The target is 50S ribosomal protein L14e from a Candidatus Aenigmatarchaeota archaeon.

Target sequence: MEVGRICRKIAGREAGKYCVVLKKIDENFVLVTGPKQVTGVKRRKCNITHLQPTEHKIEIKEEASDEEVAKALNEQGILTKLNLKMAPAHSFKNASTKGAS

Starting antibody Fv, numbered sequentially along each chain: VH: EVQLQESGPSLVKPSQTLSLTCSVTGDSDTKHPRSWIRKFPGNKLEYMGYIDDDDNTGYHPSLKSRISITRDTSKNQYYLQLNSVTTEDTATYYCARDPPGYWGQGTSVTVSS VL: DIVLTQSPATLSVTPGDSVSLSCRASQSIYYFFHWYQQKSHESPRLLIKYAKQLESGIPSRFSGSGSGTDFTLSINSVETEDFGMYFCQQSADSIYTFGGGTKLEIK

Co-folded model of the target and the binder:
Amino acid sequence: MEVGRICRKIAGREAGKYCVVLKKIDENFVLVTGPKQVTGVKRRKCNITHLQPTEHKIEIKEEASDEEVAKALNEQGILTKLNLKMAPAHSFKNASTKGAS
Amino acid sequence: EVQLQESGPSLVKPSQTLSLTCSVTGDSDTKHPRSWIRKFPGNKLEYMGYIDDDDNTGYHPSLKSRISITRDTSKNQYYLQLNSVTTEDTATYYCARDPPGYWGQGTSVTVSS
Amino acid sequence: DIVLTQSPATLSVTPGDSVSLSCRASQSIYYFFHWYQQKSHESPRLLIKYAKQLESGIPSRFSGSGSGTDFTLSINSVETEDFGMYFCQQSADSIYTFGGGTKLEIK
């Protein structure tokens, strides 16, 4: 699992959510982030046996910040390739705009 | 410096196909999606769709049955085809690199008999 | 679709005034949000990317703030060249959307 690899978590309360490998810590652990605001996965140490790598990778530096990762996911088209939708943080009603299309 | 330039006809008859070309210079980044955006009379902007570096496409739902975006990486070009146009397709058409957008100059297209 | 609602539709101001333009998203878009200026007969010009990053070559009198659903473009001491249309855009969904625009005009 190299830096920038997109993985799906297969265990824990974040199971089924995507994350990005930031750093190899040792033979058993990597540092990952979603980041939380994008994928729902918090920045944390994660056992590699809890990760299923995907064919997708982004170009980032080792231990990139959550902000840098979020921008890279957006700029490198990963949000569209994985059909990632950010869930609303809370219920929200605003004045609707009647659009023609 | 990234530069995008639209080219194609300025007048198209109803029921015909609108075909536009975007020529890209100064862009070494191939990972960003390429898109077409149009501005209607009355200043409303519509994101028409994109093509990515794996040739995956996504299209605005209202256009899905009649739009096609393709590319030729050897020429640094990508293309819009919009079939069966009507007067409602009269707009200024922009090509762009997503996100955040680098925009072309725009080309005005009128659909009229 | 993620709807972006811009307000006000029109702002009439005197050069030297400071103004704020609002854009609200129908769901959280984090900071995948951008501000553009468009003058007559020109293509849109990127002013602010990712809610608050000033684009190279844009005057420092422009600033952006907000995240999630509520975003603001601020212009400190409007200059005559600032009059025109302002659009917000989201890049959080695969099919992007734009706000309806705010026209900044001279009083």

Every structure and outcome here is a computed prediction, with nothing measured in a laboratory.

The predicted consequence of heavy H32R/light Y31I is much stronger binding. Arginine keeps the histidine's contact with target E75 and adds a hydrogen bond to its backbone, placing a positive charge beside an acidic residue. Isoleucine gives up the tyrosine's contacts with target E67 but still rests against target K71. Either mutation could be responsible, and both enter the working design.

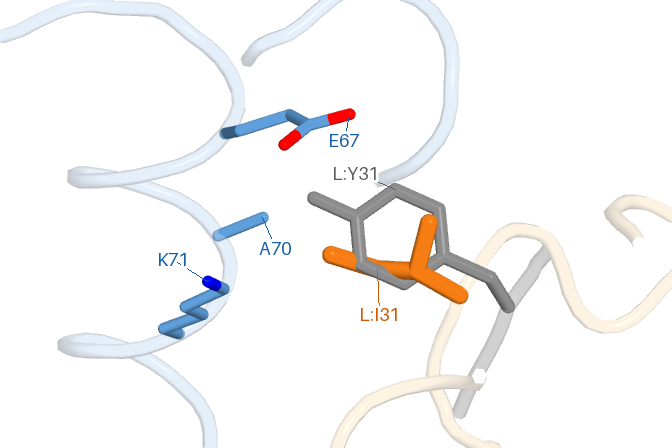
Light Y31I near target E67, A70 and K71, with the old side chain gray, the new one orange and target residues blue. Dashes in these pictures mark polar contacts in a single prediction; the description keeps to bonds found in a majority of the models.

Now, when it comes to light Y30Q/Y50D, predicted binding gets far worse. In the working design, light Y30 covers target Q37, V38, A70 and M86, while light Y50 lies against target K71, N74 and E75, hydrogen bonding to the last. The variant cannot be placed reliably, but losing two broad aromatic surfaces is a plausible cause. We keep both tyrosines.

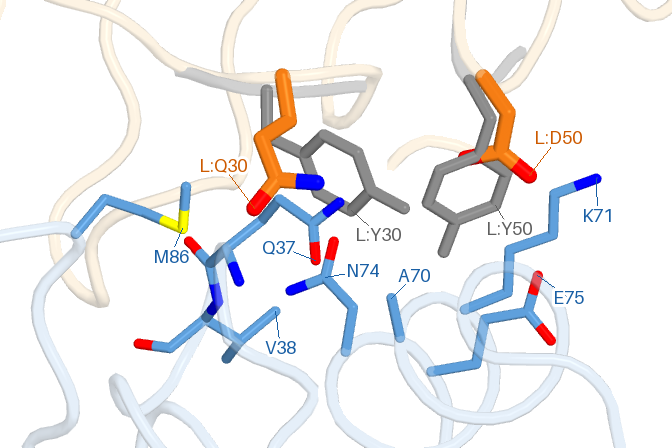
Light Y30Q/Y50D laid onto the earlier pose, with target Q37, V38, K71, E75 and M86.

Introducing light F32Y is expected to lower binding sharply, so phenylalanine stays. Its ring sits among target V38, A70, N74, L79 and M86, a mostly hydrophobic patch. Tyrosine adds only a hydroxyl, yet no dependable complex emerges. Presumably that polar group lacks either room or a hydrogen-bonding partner.

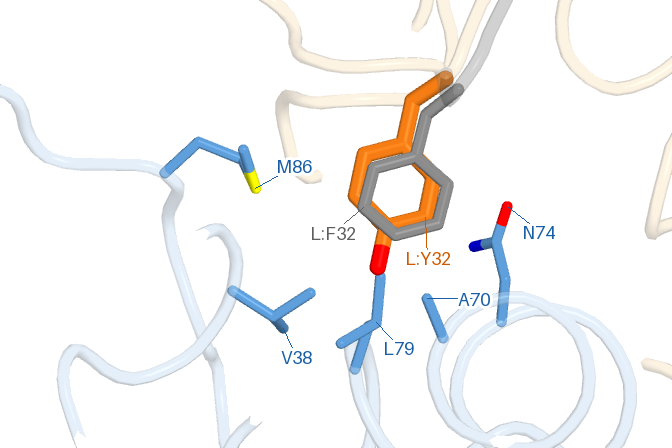
Light F32Y laid onto the earlier pose, with target V38, A70, N74, L79 and M86.

Modeling suggests that, with heavy P100H/light Y30E, the binder loses much of its affinity, and we discard the pair. The proline only grazes target E75, whereas the tyrosine covers the patch around target V38. Glutamate probably suits that largely nonpolar surface poorly, and replacing proline may loosen CDR-H3, but the variant's placement is too uncertain to tell.

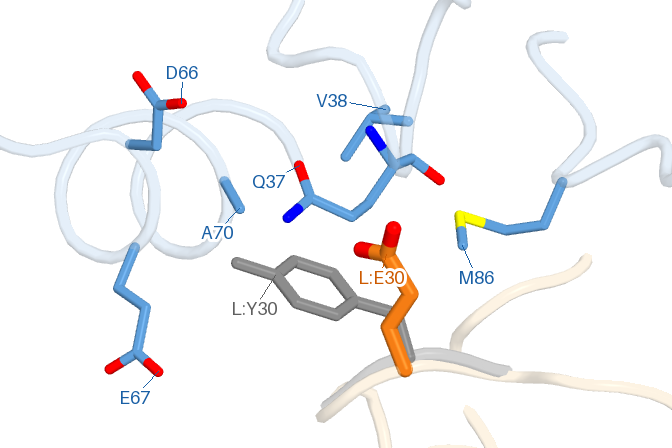
Light Y30E laid onto the earlier pose, with target Q37, V38, D66, E67, A70 and M86.

The predicted consequence of light Y30L/I31R is much weaker binding, and neither mutation is kept. No trustworthy pose results, so we reason from the old contacts. Leucine is hydrophobic but may not span target Q37, V38, A70 and M86 as tyrosine does. Arginine would bring a positive charge to where isoleucine touches target K71, itself positive.

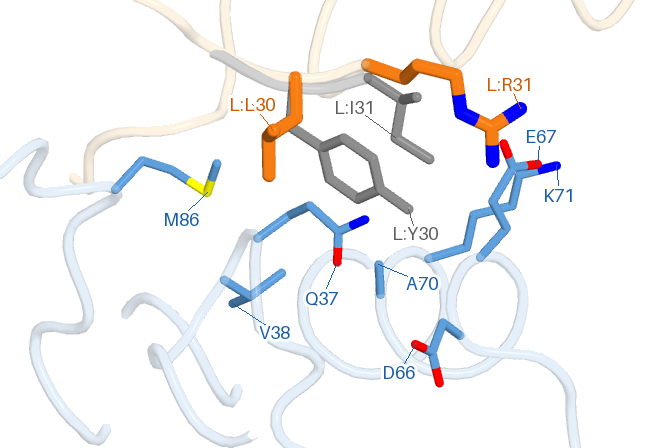
Light Y30L/I31R laid onto the earlier pose, with target Q37, V38, E67, K71 and M86.

When it comes to light Q27F/Y50K, predicted binding gets far worse, leaving the working design unchanged. Light Q27 has no consistent target contact, so suspicion falls on losing the ring against target K71, N74 and E75. Lysine might pair with E75 but could also repel K71; without a reliable pose, this remains conjecture.

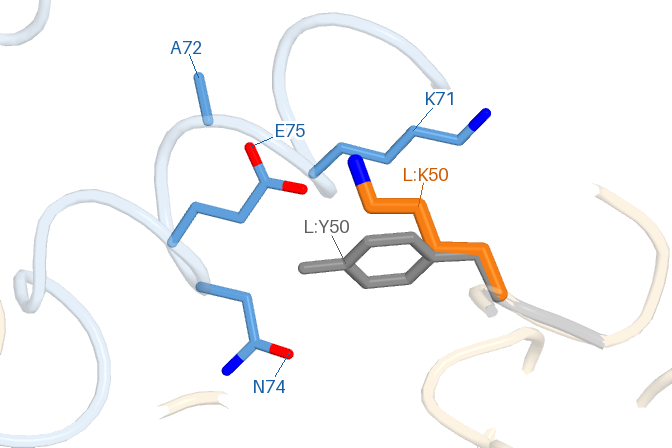
Light Y50K laid onto the earlier pose, with target K71, A72, N74 and E75.

Introducing light F33L is expected to leave binding about the same. Neither side chain at this CDR-L1 position steadily touches the target, which may explain the tolerance, although the binder does shift. The mutation is not carried forward.

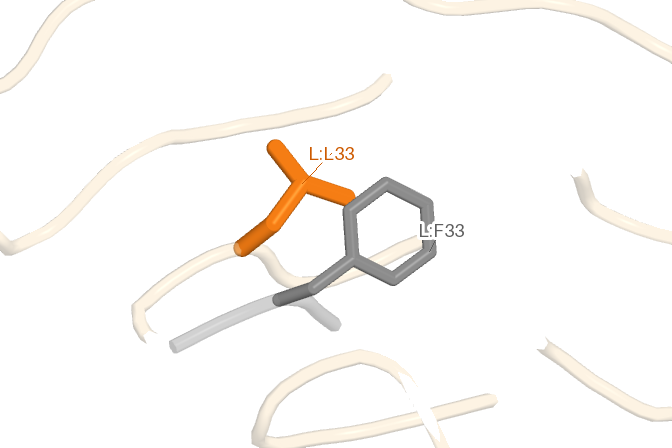
Light F33L, with no target residue near enough to be drawn.

Modeling suggests that, with light I31L/A92G, the binder loses a great deal of affinity, so we keep neither. Beforehand, isoleucine rests on target K71 and alanine brushes target L84, K85 and M86; afterward, the arrangement is uncertain. Leucine branches farther from the backbone and glycine makes a loop more flexible, so either might disturb the fit.

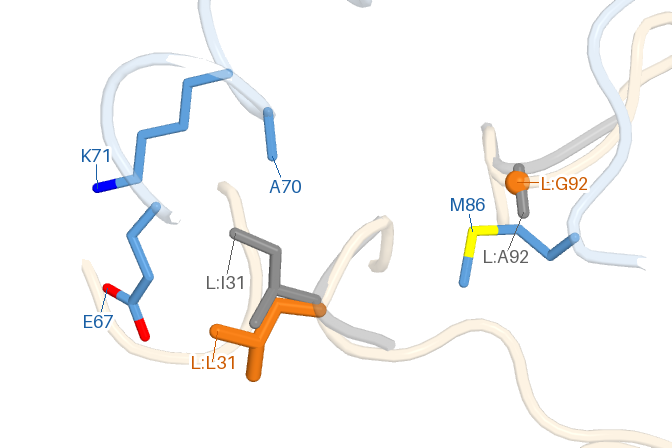
Light I31L/A92G laid onto the earlier pose, with target E67, A70, K71 and M86.

The predicted consequence of heavy D53L/light Q53D is stronger binding. On the light chain, a hydrogen bond to target K71 becomes a salt bridge. On the heavy chain, leucine gives up a salt bridge to target K81 and finds no steady contact. The new charge pair may outweigh the lost one because heavy D52 and D54 also engage K81, though neither mutation is tested alone. Both join the working design.

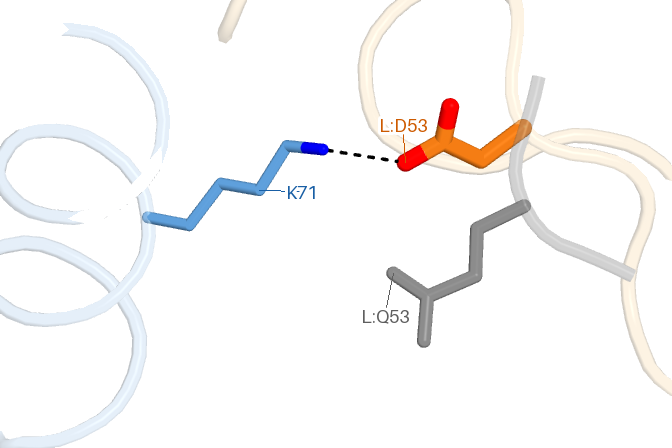
Light Q53D beside target K71.

Now, when it comes to heavy Y50T/light S94Y, predicted binding stays roughly where it was. Threonine loses the heavy tyrosine's contact with target T80, while the new light tyrosine keeps the serine's contact with T80 and reaches target L84. Light Y96 gains a hydrogen bond to T80, and light Y30 leaves target A70. Gains and losses may cancel, and the pair is not adopted.

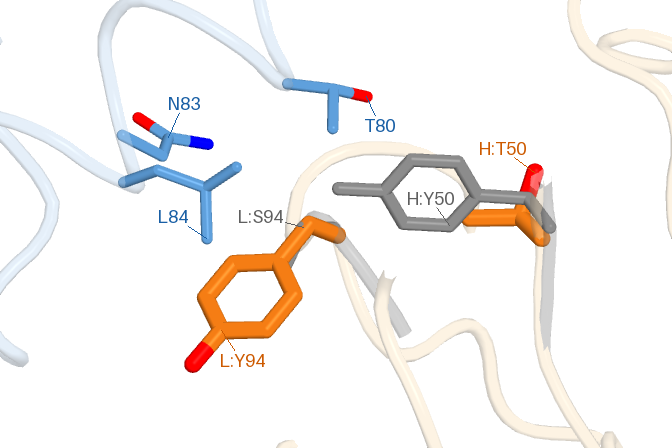
Heavy Y50T/light S94Y with target T80, N83 and L84, the old binder laid onto the new pose.

Introducing light Y50H/A92L is expected to lower binding, so we set it aside. Histidine still touches target K71 and E75, but hydrogen bonds to target N74 instead of E75. Leucine, like alanine, only skims the target. The binder shifts: light K49 gains a salt bridge to E75, but heavy R32 loses the one it has there in the working design. Light F32 also leaves target M86, and light S91 loses its backbone hydrogen bond to N74. The cost therefore seems spread across the interface.

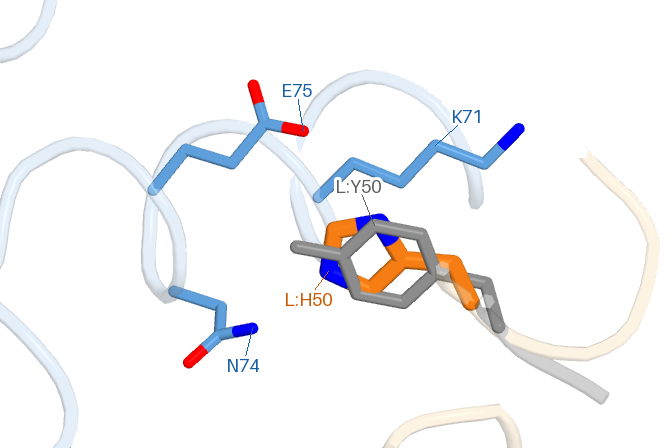
Light Y50H with target K71, N74 and E75.

Modeling suggests that, with light Y96H, the binder gains affinity, and histidine enters the working design. The CDR-L3 tyrosine hardly reaches target N74, and histidine makes no steady contact. Elsewhere, heavy P33 settles against target G77 while light Y30 leaves target A70. These small changes do not clearly explain the gain.

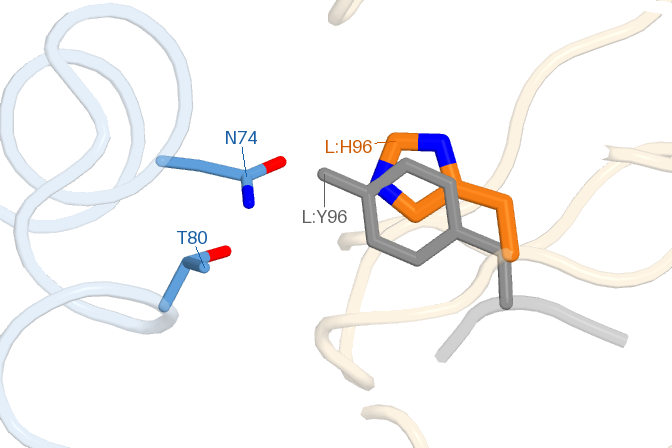
Light Y96H with target N74 and T80.

The predicted consequence of light S28D/S91L is weaker binding, so both serines stay. Light position 28 only grazes target M86 either way. Light S91 hydrogen bonds to target N74 through both backbone and side chain, and leucine, having no hydroxyl, keeps only the backbone bond. The binder also shifts, bringing light Y30 onto target A70 but costing heavy K31 its salt bridge with target E59 and heavy R32 its packing against target E75. Any of these losses may contribute.

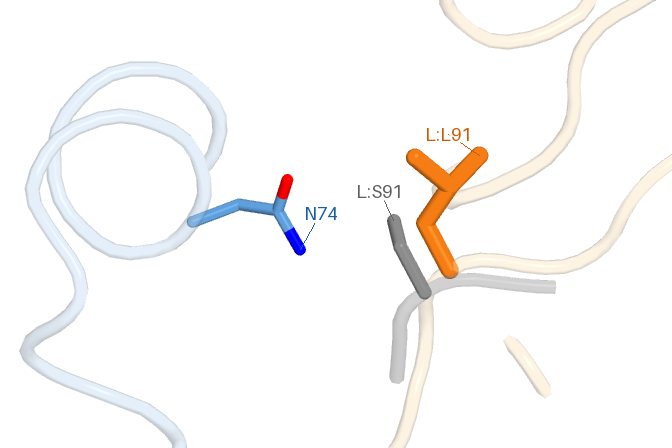
Light S91L beside target N74.

When it comes to light I31V, predicted binding gets worse, and we retain isoleucine. Valine, one carbon smaller, loses the contact with target K71 and only brushes target E67. Heavy P99 also parts from target E75. New contacts by heavy K31, light Y30 and light A92 apparently do not compensate, suggesting that isoleucine's fit against K71 matters.

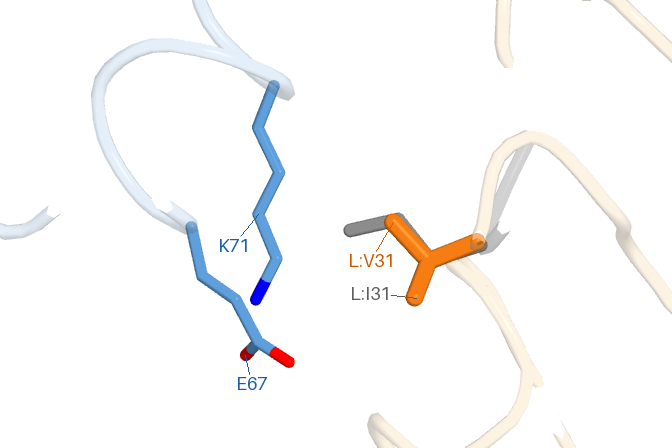
Light I31V with target E67 and K71.

Introducing heavy D52S/light S94G is expected to leave binding essentially intact. The aspartate's salt bridge with target K81 and the serine's packing against target T80 both fade to glancing contacts, and heavy K31 no longer packs against target E59. Perhaps heavy D54 is partner enough for K81. With nothing gained, the working design stands.

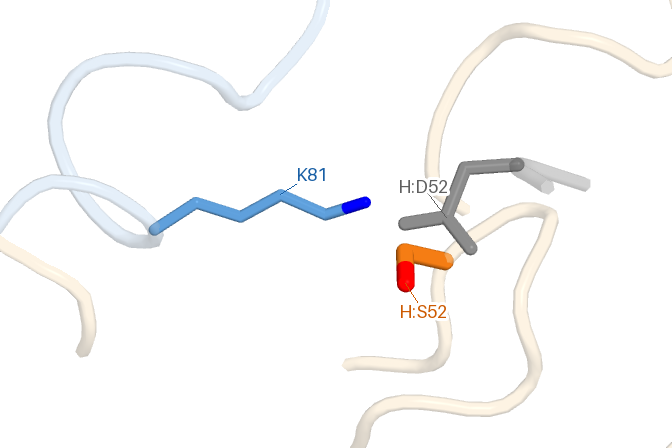
Heavy D52S beside target K81.

Modeling suggests that, with heavy K31P/light I31Y, the binder loses much of its affinity, and neither mutation is kept. Proline touches target Q76 but gives up the lysine's salt bridge with target E59. The restored tyrosine lies against target K71 and hydrogen bonds to the backbone of target E67, while light D53 ends up near E67's like charge. The lost attraction and new repulsion may both matter.

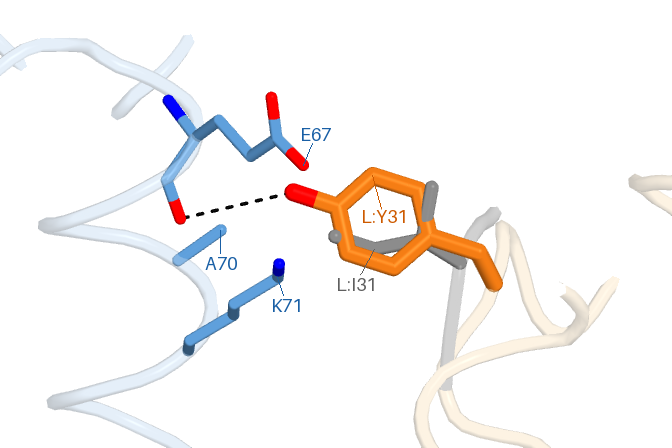
Light I31Y with target E67, A70 and K71.

The predicted consequence of light S94R is largely unchanged binding. Arginine keeps the contact with target T80 and extends to target N83, while packing is lost between heavy K31 and target E59 and between heavy P99 and target E75. The position appears tolerant of very different side chains, and we keep serine.

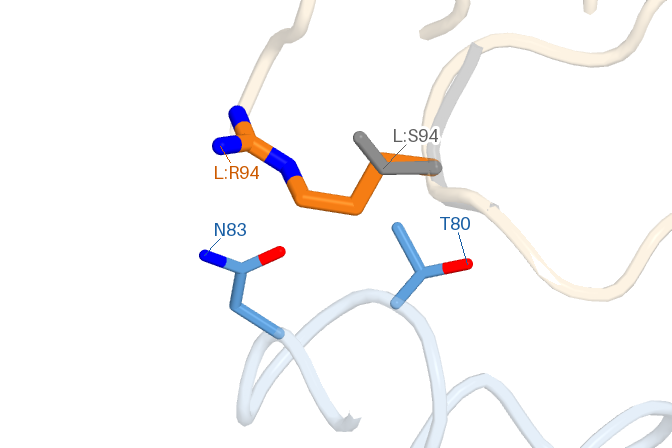
Light S94R with target T80 and N83, the old binder laid onto the new pose.

The best design overall carries heavy H32R/D53L and light Y31I/Q53D/Y96H. Its interface is modeled with confidence, and it is predicted to bind far better than the start.

Final sequence: VH: EVQLQESGPSLVKPSQTLSLTCSVTGDSDTKRPRSWIRKFPGNKLEYMGYIDLDDNTGYHPSLKSRISITRDTSKNQYYLQLNSVTTEDTATYYCARDPPGYWGQGTSVTVSS VL: DIVLTQSPATLSVTPGDSVSLSCRASQSIYIFFHWYQQKSHESPRLLIKYAKDLESGIPSRFSGSGSGTDFTLSINSVETEDFGMYFCQQSADSIHTFGGGTKLEIK

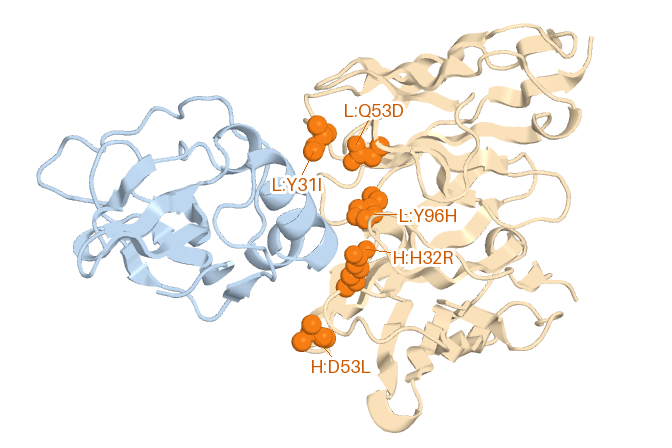
The final complex, with the target pale blue, the binder pale orange and side chains that differ from the start as orange spheres.

Against this target, the predictions favor a closely fitted light-chain surface. The clearest evidence, from single mutations, is for phenylalanine at light 32 against target V38, A70, L79 and M86, and isoleucine at light 31 against target K71. Histidine is also preferred to tyrosine at light 96, for unclear reasons. Paired mutations suggest, less directly, keeping tyrosine at light 30 over target Q37 and V38, tyrosine at light 50 over target K71, N74 and E75, and a small hydroxyl side chain at light 91 for target N74.

Around this center, the favored design matches charges: heavy K31 with target E59, heavy R32 with target E75, light K52 with target E67, light D53 with target K71, and heavy D52 and D54 with target K81. Not every pair seems necessary, since heavy 52 tolerates a change, as do heavy 50, light 33 and light 94. The predictions argue against adding a hydroxyl at light 32 or shortening light 31 and, more tentatively, against replacing the light 30 and 50 tyrosines or bringing like charges together.